The target is a bacterial ABM domain-containing protein: MSAKYSNVVRFMVKPGMNDAFEKAVHSGGGLHNGELHQVFIKTGDRSYCGWSFWESEEAMVAARPELIEYLDTCREYLEEISPELGVTDPVSGPVIHDISRD

The starting binder is an antibody Fv: VH: EVQLVESGGGLVKPGGSLRLSCAASGFIVSKSWMHWVRQTPEKRLEWVATIGRDGDDKYFPDSVKGRFTISRDNAKNSLYLQMNSLRAEDTAVYYCARDAETKGTSERGLMEVWGQGTTVTVSS VL: DIVMTQTPLSLSVTPGQPASISCKSSQRLSLYNLDHILNWYLQKPGQSPQLLIYYFFFRASGVPDRFSGSGSGTDFTLKISRVEAEDVGVYYCMQVTGERITFGGGTKVEIK

Folding the sequences together gives this model.
């Protein structure tokens, strides 16, 4: 099953909270309904990016309550990115190219 | 059954202090996002304070920051709002509210459960 | 501070007819940002506020399907497809961005 929609979320972790944040991510459980793949990467000293792939935009939007619940397990470790954004900085859109190795 | 009951409202002079209480039943206050919201005589709703579930994170709007504090007492499963340096514009019905609970954790920002409110009047 | 502006201030509706309430935010609220929240509340006469719509579109438990939320960016709408007598009260939108919470000024709905 190939993804039709993807979401990338940037986070900044409070000083000294990296290990706690990563532990919360590891404890987050499996994929949500309609989520096909999820990856978290560390992109800098206190910066991270969570990347998810979905069956459809509608599936991702329907999962919003579960996704907020997941965020709230690690919210205390997160630094505000800006007053306009809060603790999460998302970019999302339809998948236009998807290549995988067998 | 989840229930919230506010108390401690009354008449107070400007510059005075008052402590509001919110008694909770059917859930654990220290594990829930809890809020105080006030309703002015003009029927405007104004957020006043939030306490997080995860280590006493506390948030306030600029209008009350430095004058109000929020706390909890785990032994009594209760939430408190300490109001100092009260002003006439603090006159309102004060509600405590809890965010909805999903899968045993509180979902921040929903404010699904509200108490009946307690009235604070600040007047000379 | 984020300002939430509701229109109209009051609305008088014949039973069975639709009603529409507007809420405009002073900054964009994205349904793709988990730290952006838009909810709708109803306060019936003599009662505390009750949650109607949360996270932009979802109906709270027990809320009839004649209530729906819509909107994007800065403009949000609560619709009642067929107003009933029990729908009387003051409707409020509410936003959350991070830790900051702001209510709209309210819209009073009456039966004429």
């Amino acid at each position: 099953m190939s993804a039709k929609y993807s979401n990338v979320v940037r986070f900044m972790v409070k000083p000294g909270m990296n290990d706690a944040f990563e532990k919360a991510v590891h404890s987050g459980g499996g994929l949500h309904n309609g989520e096909l793949h999820q990856v978290f990467i560390k992109t800098g000293d206190r910066s991270y990016c969570g990347w998810s792939f979905w069956e459809s935009e509608e599936a991702m939007v329907a999962a919003r309550p579960e996704l907020i619940e997941y965020l709230d397990t690690c919210r205390e470790y997160l630094e505000e990115i800006s007053p306009e954004l809060g603790v999460t900085d998302p970019v999302s859109g339809p998948v236009i190219h998807d290549i995988s190795r067998d | 059954e989840v229930q919230l009951v506010e108390s401690g409202g009354g008449l107070v002079k400007p510059g005075g202090s008052l402590r509001l209480s919110c008694a909770a039943s059917g859930f654990i206050v220290s594990k829930s996002w809890m809020h105080w919201v006030r309703q002015t005589p003009e029927k405007r709703l104004e957020w006043v304070a939030t306490i997080g579930r995860d280590g006493d994170d506390k948030y306030f709007p600029d209008s009350v920051k430095g004058r109000f504090t929020i706390s909890r007492d785990n032994a009594k499963n209760s939430l408190y709002l300490q109001m100092n340096s009260l002003r006439a514009e603090d006159t309102a019905v004060y509600y405590c509210a809890r965010d909805a609970e999903t899968k045993g954790t509180s979902e921040r920002g929903l404010m699904e459960v509200w108490g009946q409110g307690t009235t604070v009047t600040v007047s000379s | 501070d984020i300002v939430m502006t509701q229109t109209p201030l009051s609305l008088s509706v014949t039973p069975g007819q639709p009603a529409s309430i507007s809420c405009k935010s002073s900054q964009r609220l994205s349904l793709y940002n988990l730290d952006h929240i838009l909810n709708w509340y109803l306060q019936k006469p003599g009662q505390s506020p009750q949650l109607l719509i949360y996270y932009f579109f979802f109906r709270a438990s027990g809320v009839p399907d004649r209530f729906s939320g819509s909107g994007s960016g800065t403009d949000f709408t609560l619709k009642i497809s067929r107003v009933e007598a029990e729908d009387v009260g003051v409707y409020y939108c509410m936003q959350v961005t991070g830790e900051r919470i702001t209510f709209g000024g309210g819209t009073k709905v009456e039966i004429k």

The site is a largely helical stretch of the target from Glu57 to Tyr77, together with the loop and strand that follow. The light chain's CDR-L1 sits between the helical face and the loop, reaching Arg64, Arg75 and Thr88, with CDR-L2 alongside at Pro65. The heavy chain faces an acidic ridge of Glu69, Asp72 and Glu76. Binder residues carry H: or L:, target residues have no prefix, and numbering is sequential along each chain. All structures and effects here come from computation, with nothing measured experimentally. Each step modifies the best design so far, the template.

Step 1 changes H:arginine 53 to lysine and L:leucine 34 to tyrosine, and computed binding stays about level. In CDR-H2, the lysine loses the arginine's hydrogen bond to the Asp72 backbone. In CDR-L1, the tyrosine still lies against Leu67 and Ile68, trades Leu71 for Arg64, and hydrogen-bonds to Asn7. Gains and losses may cancel, and neither change is kept.

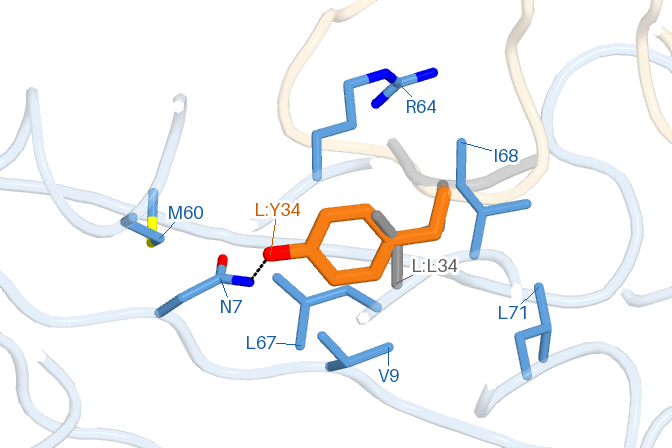
L:leucine 34 to tyrosine near Asn7, Arg64, Leu67 and Ile68, with the old side chain gray, the new one orange and target residues blue. Only one of the repeated predictions is pictured each time, with dashes for its possible hydrogen bonds; some don't hold up in repeat predictions, and the text doesn't count them.

Step 2 takes H:arginine 53 to tyrosine and L:tyrosine 54 to arginine. Computed binding hardly moves, so the template stands. The bond to Asp72 again disappears, leaving H:Tyr53 only grazing Asp72 and Thr73. The framework position L:54, previously without a steady contact, now just brushes Pro65.

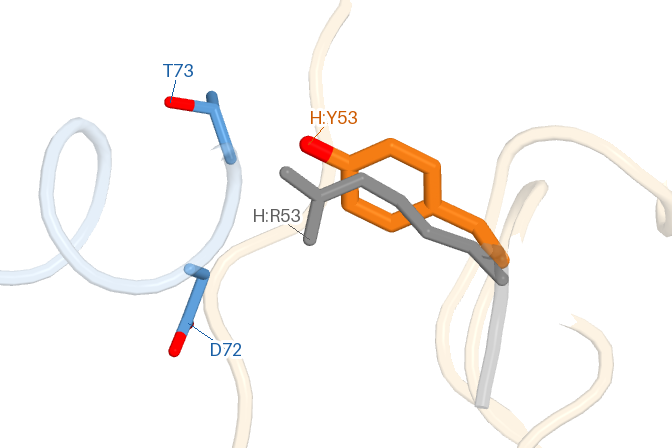
H:arginine 53 to tyrosine, beside Asp72 and Thr73.

Step 3 changes H:glutamate 107 to leucine, with no real effect on computed binding. This removes a CDR-H3 negative charge from beside Glu69, but the leucine finds no lasting partner. H:Ser106 gains a hydrogen bond to Asp72 while the light chain loses bonds to Glu84 and Thr88, perhaps offsetting any relief. The change is set aside.

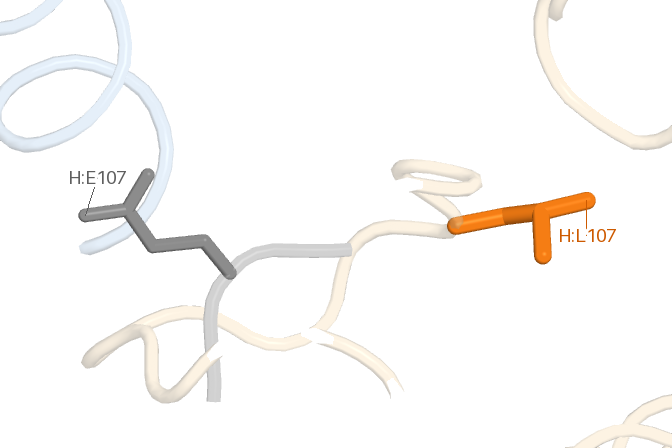
H:glutamate 107 to leucine, with the old binder laid onto the new pose and no target residue near enough to draw.

Step 4 combines H:glycine 52 to threonine with H:glutamate 107 to leucine, and computed binding goes up. This time the leucine rests against Glu69, replacing a charge repulsion with a contact. Neither glycine nor threonine at H:52 touches the target steadily. Since the leucine alone is neutral, the threonine appears to matter, by itself or in combination, possibly by restricting the shape of CDR-H2. Both changes enter the template.

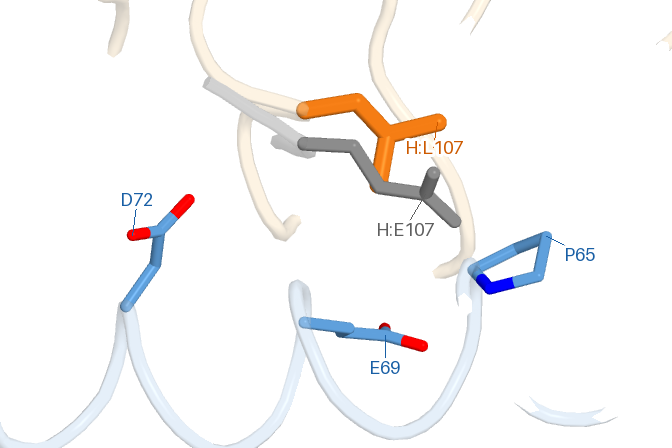
H:glutamate 107 to leucine, with Pro65, Glu69 and Asp72.

In step 5, L:leucine 34 goes to valine and L:histidine 36 to glycine. Computed binding goes down sharply, and the pair is dropped. In the template, the leucine covers Leu67 and Ile68, while the histidine bonds to the Glu84 backbone and, through its own backbone, to Arg64. The variant cannot be placed reliably, so its contacts are unknown. A shorter hydrophobic side chain and a more flexible loop could both contribute.

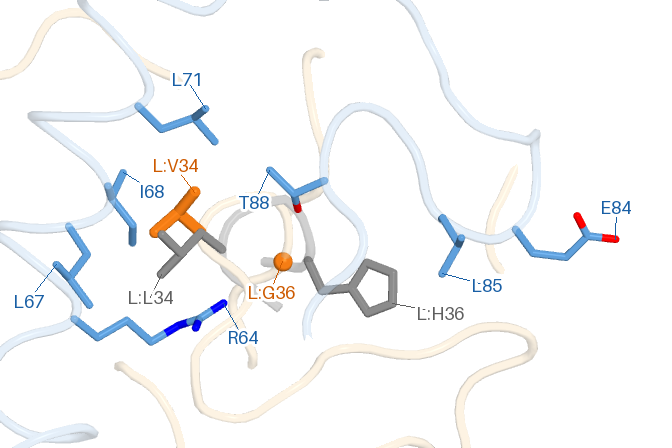
L:leucine 34 to valine and L:histidine 36 to glycine, with Arg64, Leu67, Ile68 and Glu84.

Step 6 changes L:tyrosine 32 to threonine and L:histidine 36 to methionine, and computed binding goes down. The threonine keeps Met60 and finds a hydrogen bond to Ser92, but gives up the tyrosine's bond and packing with Glu57. The methionine preserves the backbone bond to Arg64 but lacks the histidine's link to Glu84. Either loss could be responsible, and the template keeps both original residues.

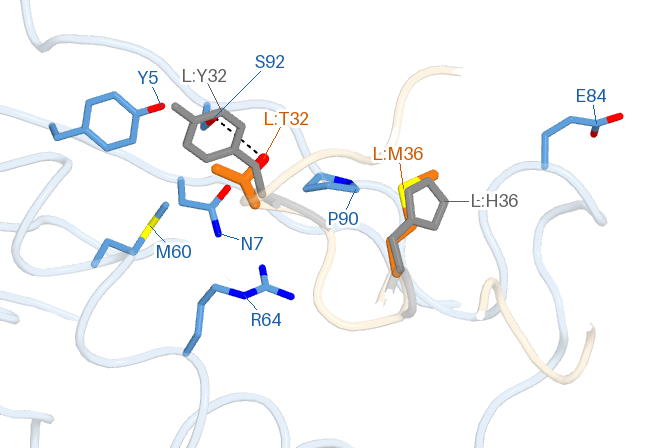
L:tyrosine 32 to threonine and L:histidine 36 to methionine, with Met60, Arg64, Glu84 and Ser92.

Step 7 brings H:glycine 55 to leucine and H:threonine 105 to isoleucine. Computed binding goes up, and both are carried forward. Where the glycine has no steady contact, H:Leu55 lies against Glu76 and Tyr77 and bonds to Glu76 through its backbone. H:Trp33 and H:Asp54 also engage Glu76. In CDR-H3, the threonine's contact with Glu69 gives way to isoleucine contacts with Asp72 and Thr73. Broader coverage of the ridge probably explains the gain, though the credit cannot be divided.

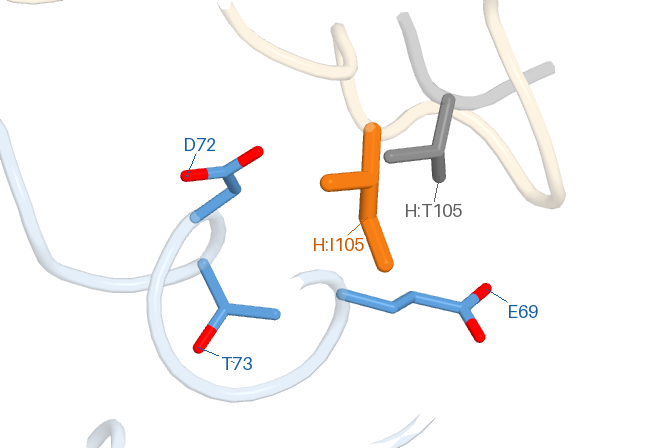
H:threonine 105 to isoleucine, near Glu69, Asp72 and Thr73.

With step 8, H:leucine 55 to tyrosine and H:serine 106 to asparagine, computed binding goes down. The tyrosine still meets Glu76 but loses the backbone bond and the Tyr77 contact. H:Trp33 also lets go of Glu76, as does H:Thr52, which hydrogen-bonds to it in the current template. The asparagine, like the serine, only skims Asp72. That suggests, without proving, that the larger ring unsettles the group around Glu76. Neither change is retained.

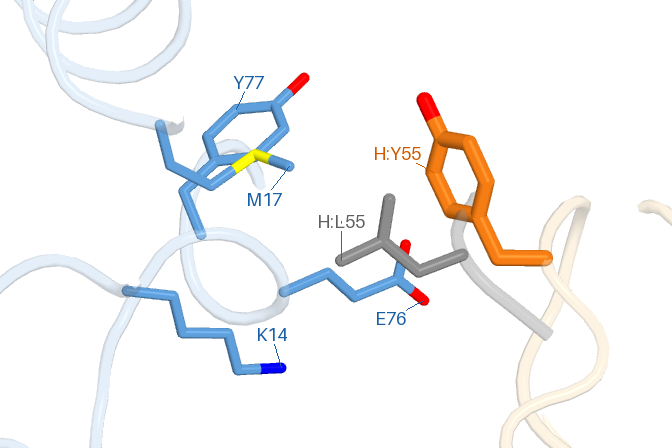
H:leucine 55 to tyrosine, with Lys14, Met17, Glu76 and Tyr77.

Step 9 changes only H:arginine 108 to tyrosine, and computed binding goes up. The arginine in CDR-H3 lies against the target's Arg75, putting positive charges side by side. Tyrosine keeps that packing and the backbone bond to Asp72, presumably without the repulsion, and an aromatic ring is a good partner for a guanidinium group. Nearby, H:Arg53 and H:Leu107 gain contact with Asp72 as H:Ile105 loses its hold. The tyrosine joins the template.

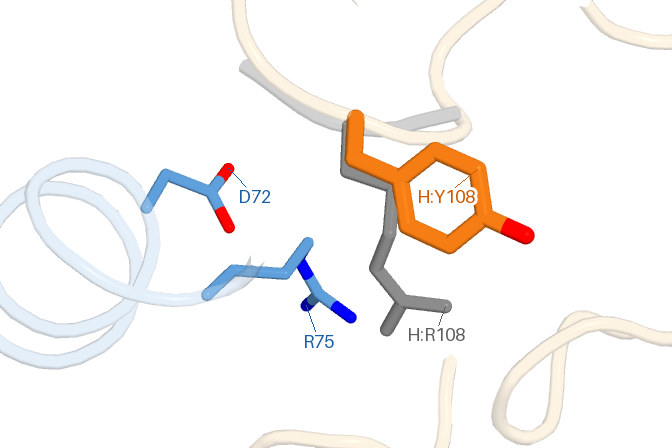
H:arginine 108 to tyrosine, beside Asp72 and Arg75.

Step 10, H:arginine 53 to proline, leaves computed binding much the same. Proline gives up the hydrogen bonds to Asp72 and Glu76, while H:Ile105 returns to Asp72 and Thr73, which may compensate. Together with the lysine and tyrosine variants, this suggests a tolerant position. The arginine stays.

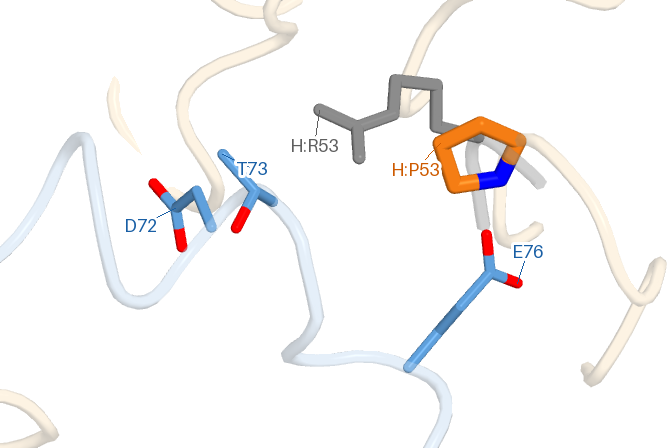
H:arginine 53 to proline, with Asp72, Thr73 and Glu76.

In step 11, L:leucine 31 becomes isoleucine, and computed binding holds steady. The side-chain contact with Val61 goes, but the backbone bond to Arg64 survives, and L:Phe58 now touches Arg64 too. The precise shape of this side chain seems to matter little, and the template is unchanged.

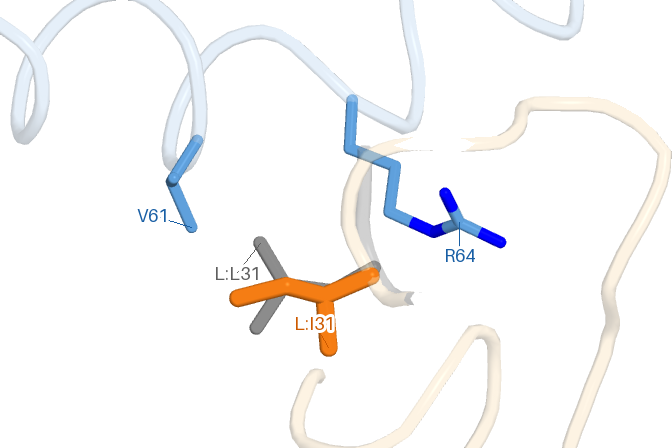
L:leucine 31 to isoleucine, near Val61 and Arg64.

Step 12 pairs L:glutamine 27 to tryptophan with L:tyrosine 55 to leucine. Computed binding goes down, and both are discarded. The tryptophan makes fuller contact with Glu84 than the glutamine does, and the CDR-L2 leucine keeps the tyrosine's partners, Pro65 and Ile68, while adding Arg64. L:Leu31 loses Val61, but that loss is tolerated in step 11. The contacts do not explain this result.

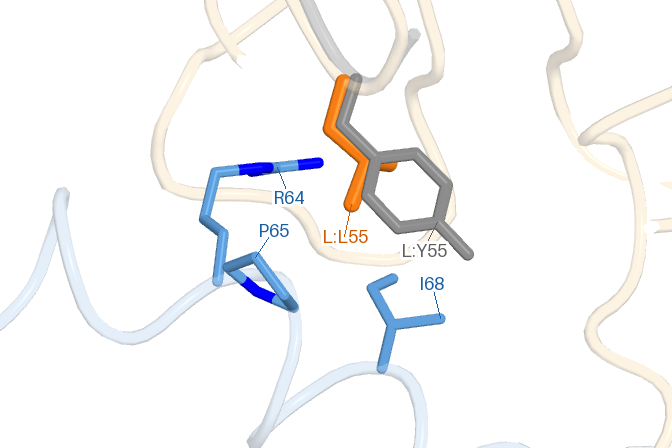
L:tyrosine 55 to leucine, with Arg64, Pro65 and Ile68.

Step 13 changes L:aspartate 35 to phenylalanine and L:phenylalanine 56 to tyrosine, and computed binding goes down a long way. The aspartate forms a salt bridge with Arg75 and hydrogen bonds with Val87 and Thr88, linking the binder to both helix and loop. Phenylalanine touches those residues, plus Leu71 and Asp72, but supplies none of the polar bonds. Either ring at L:56 rests on Arg64, so losing the aspartate is the likelier cause. The template stands.

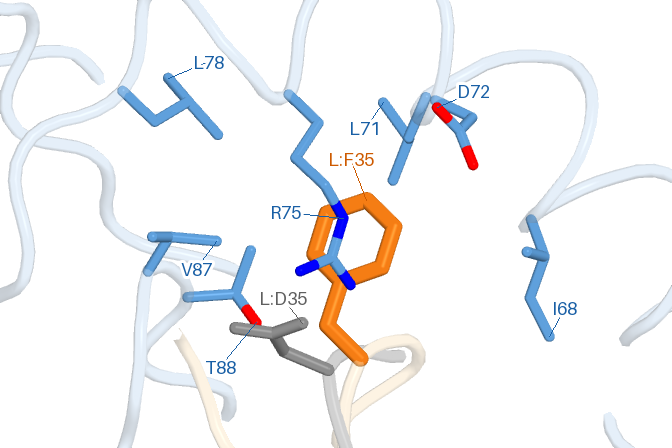
L:aspartate 35 to phenylalanine, among Leu71, Asp72, Arg75, Val87 and Thr88.

Step 14 takes H:tyrosine 108 to glutamate and L:asparagine 33 to glutamine. Computed binding goes down steeply, with no trustworthy placement of the variant, and neither change is kept. In the template, the asparagine sits against Pro90 and hydrogen-bonds to Arg64, Leu85 and Thr88, an arrangement that an extra methylene could disrupt. The glutamate might pair with Arg75, but it also removes the ring and brings negative charge near Asp72.

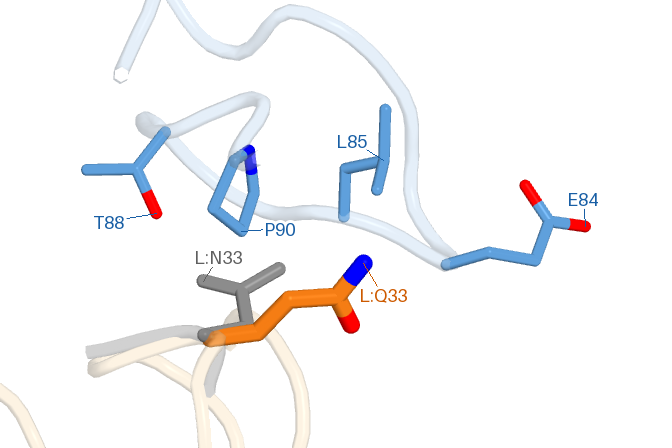
L:asparagine 33 to glutamine, with Glu84, Leu85, Thr88 and Pro90.

Step 15 tries H:tyrosine 108 to aspartate, again with L:asparagine 33 to glutamine. Computed binding once more goes far down, and the template is retained. The modelled complex is too uncertain to read for contacts. Both variants combine the glutamine with an acid facing Asp72 and Arg75, so they cannot tell us which change does the damage.

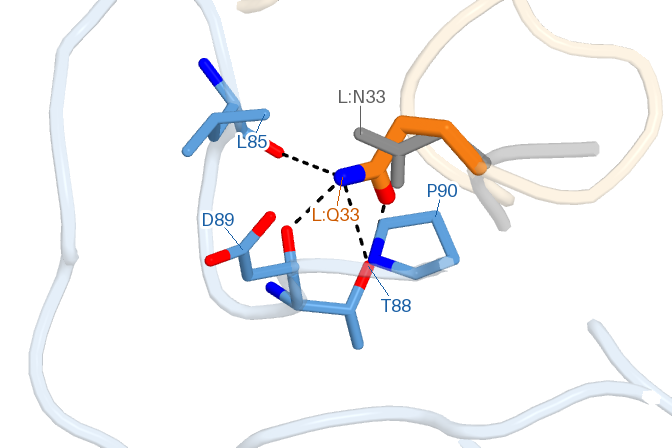
L:asparagine 33 to glutamine, with Leu85, Thr88, Asp89 and Pro90.

Step 16 changes H:aspartate 54 to proline, and computed binding goes down. The aspartate carries a negative charge close to Glu76, yet it also lies against that residue and bonds to it through the backbone. Proline has no amide hydrogen to donate and makes only glancing contact with Glu76 and Tyr77. H:Arg53 and H:Leu107 also lose Asp72. These losses seem to outweigh removing the repulsion, and the aspartate remains.

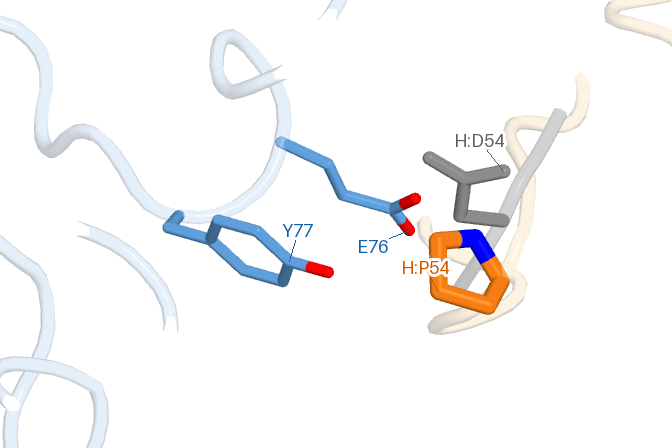
H:aspartate 54 to proline, beside Glu76 and Tyr77.

In step 17, H:tryptophan 33 goes to tyrosine and L:phenylalanine 58 to tyrosine. Computed binding goes up, and the template takes both. In CDR-H1, the tyrosine preserves the tryptophan's contacts with Arg75 and Glu76 and adds a hydrogen bond to Glu76. At L:58, either ring lies against Pro65. The new bond is the more plausible source of the gain, although the changes are not tested separately.

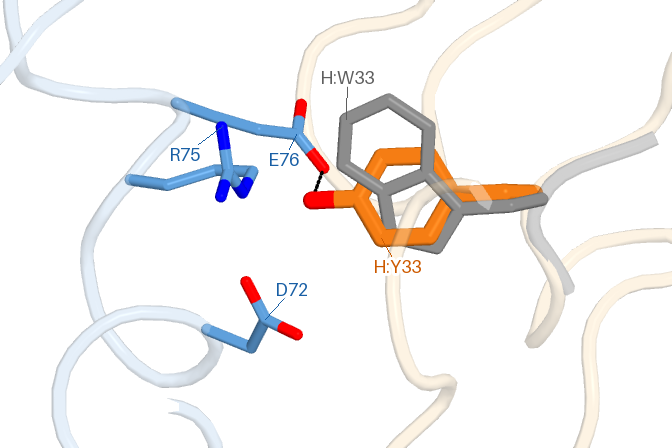
H:tryptophan 33 to tyrosine, with Asp72, Arg75 and Glu76.

Step 18 changes L:tyrosine 32 to tryptophan and L:asparagine 33 to aspartate. Computed binding goes down heavily, and both are rejected. The tryptophan extends onto Val61 and Pro90 but loses the hydrogen bond to Glu57. The aspartate keeps bonds to Arg64 and the Thr88 side chain, but loses those to the backbone of Leu85 and Thr88. This fits a need for the asparagine's amide, which can donate to backbone carbonyls as a carboxylate cannot, though the tryptophan may share the blame.

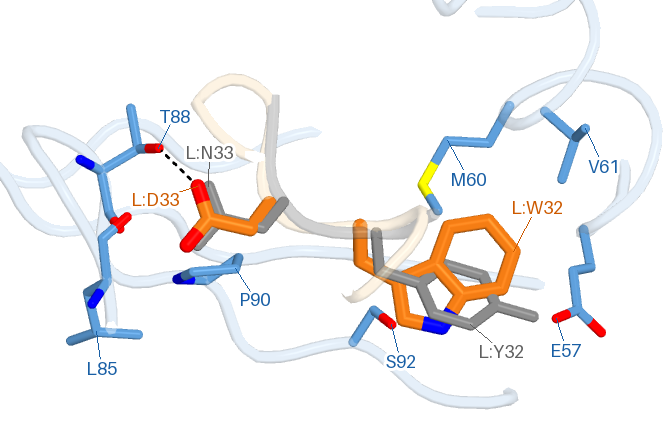
L:tyrosine 32 to tryptophan and L:asparagine 33 to aspartate, with Glu57, Val61, Leu85, Thr88 and Pro90.

The best design overall is the template from step 17: VH: EVQLVESGGGLVKPGGSLRLSCAASGFIVSKSYMHWVRQTPEKRLEWVATITRDLDDKYFPDSVKGRFTISRDNAKNSLYLQMNSLRAEDTAVYYCARDAETKGISLYGLMEVWGQGTTVTVSS VL: DIVMTQTPLSLSVTPGQPASISCKSSQRLSLYNLDHILNWYLQKPGQSPQLLIYYFFYRASGVPDRFSGSGSGTDFTLKISRVEAEDVGVYYCMQVTGERITFGGGTKVEIK

Its computed binding is far above that of the starting antibody, and its interface is predicted with confidence. It carries H:Tyr33, H:Thr52, H:Leu55, H:Ile105, H:Leu107, H:Tyr108 and L:Tyr58.

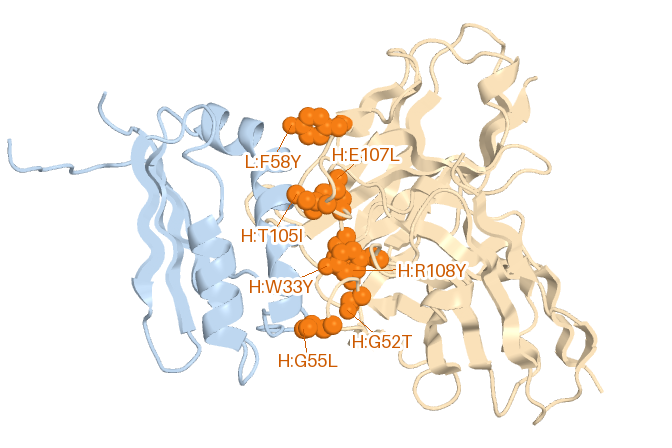
The whole final complex, with the target pale blue, the binder pale orange and side chains that differ from the start as orange spheres.

On the light chain, the predictions favor preserving the close polar fit of CDR-L1. That means a short amide at L:33 for the backbone of Leu85 and Thr88, and a carboxylate at L:35 for Arg75. Around them, L:Tyr32 bonds to Glu57, L:His36 bonds to Glu84, and L:Leu34 covers Leu67 and Ile68, while CDR-L2 lays aromatic rings over Arg64 and Pro65. Every large predicted loss involves a change between L:32 and L:36, although always as part of a pair.

On the heavy chain, they favor neutral side chains along the acidic ridge: aliphatic ones at H:55, H:105 and H:107, hydroxyl groups at H:33 and H:52 for Glu76, and tyrosine at H:108 against Arg75. H:53 and L:31 appear more forgiving. The models argue against a positive charge beside Arg75, proline at H:54, probably a bulky ring at H:55, and trading the hydrogen bonds of CDR-L1 for extra hydrophobic contact.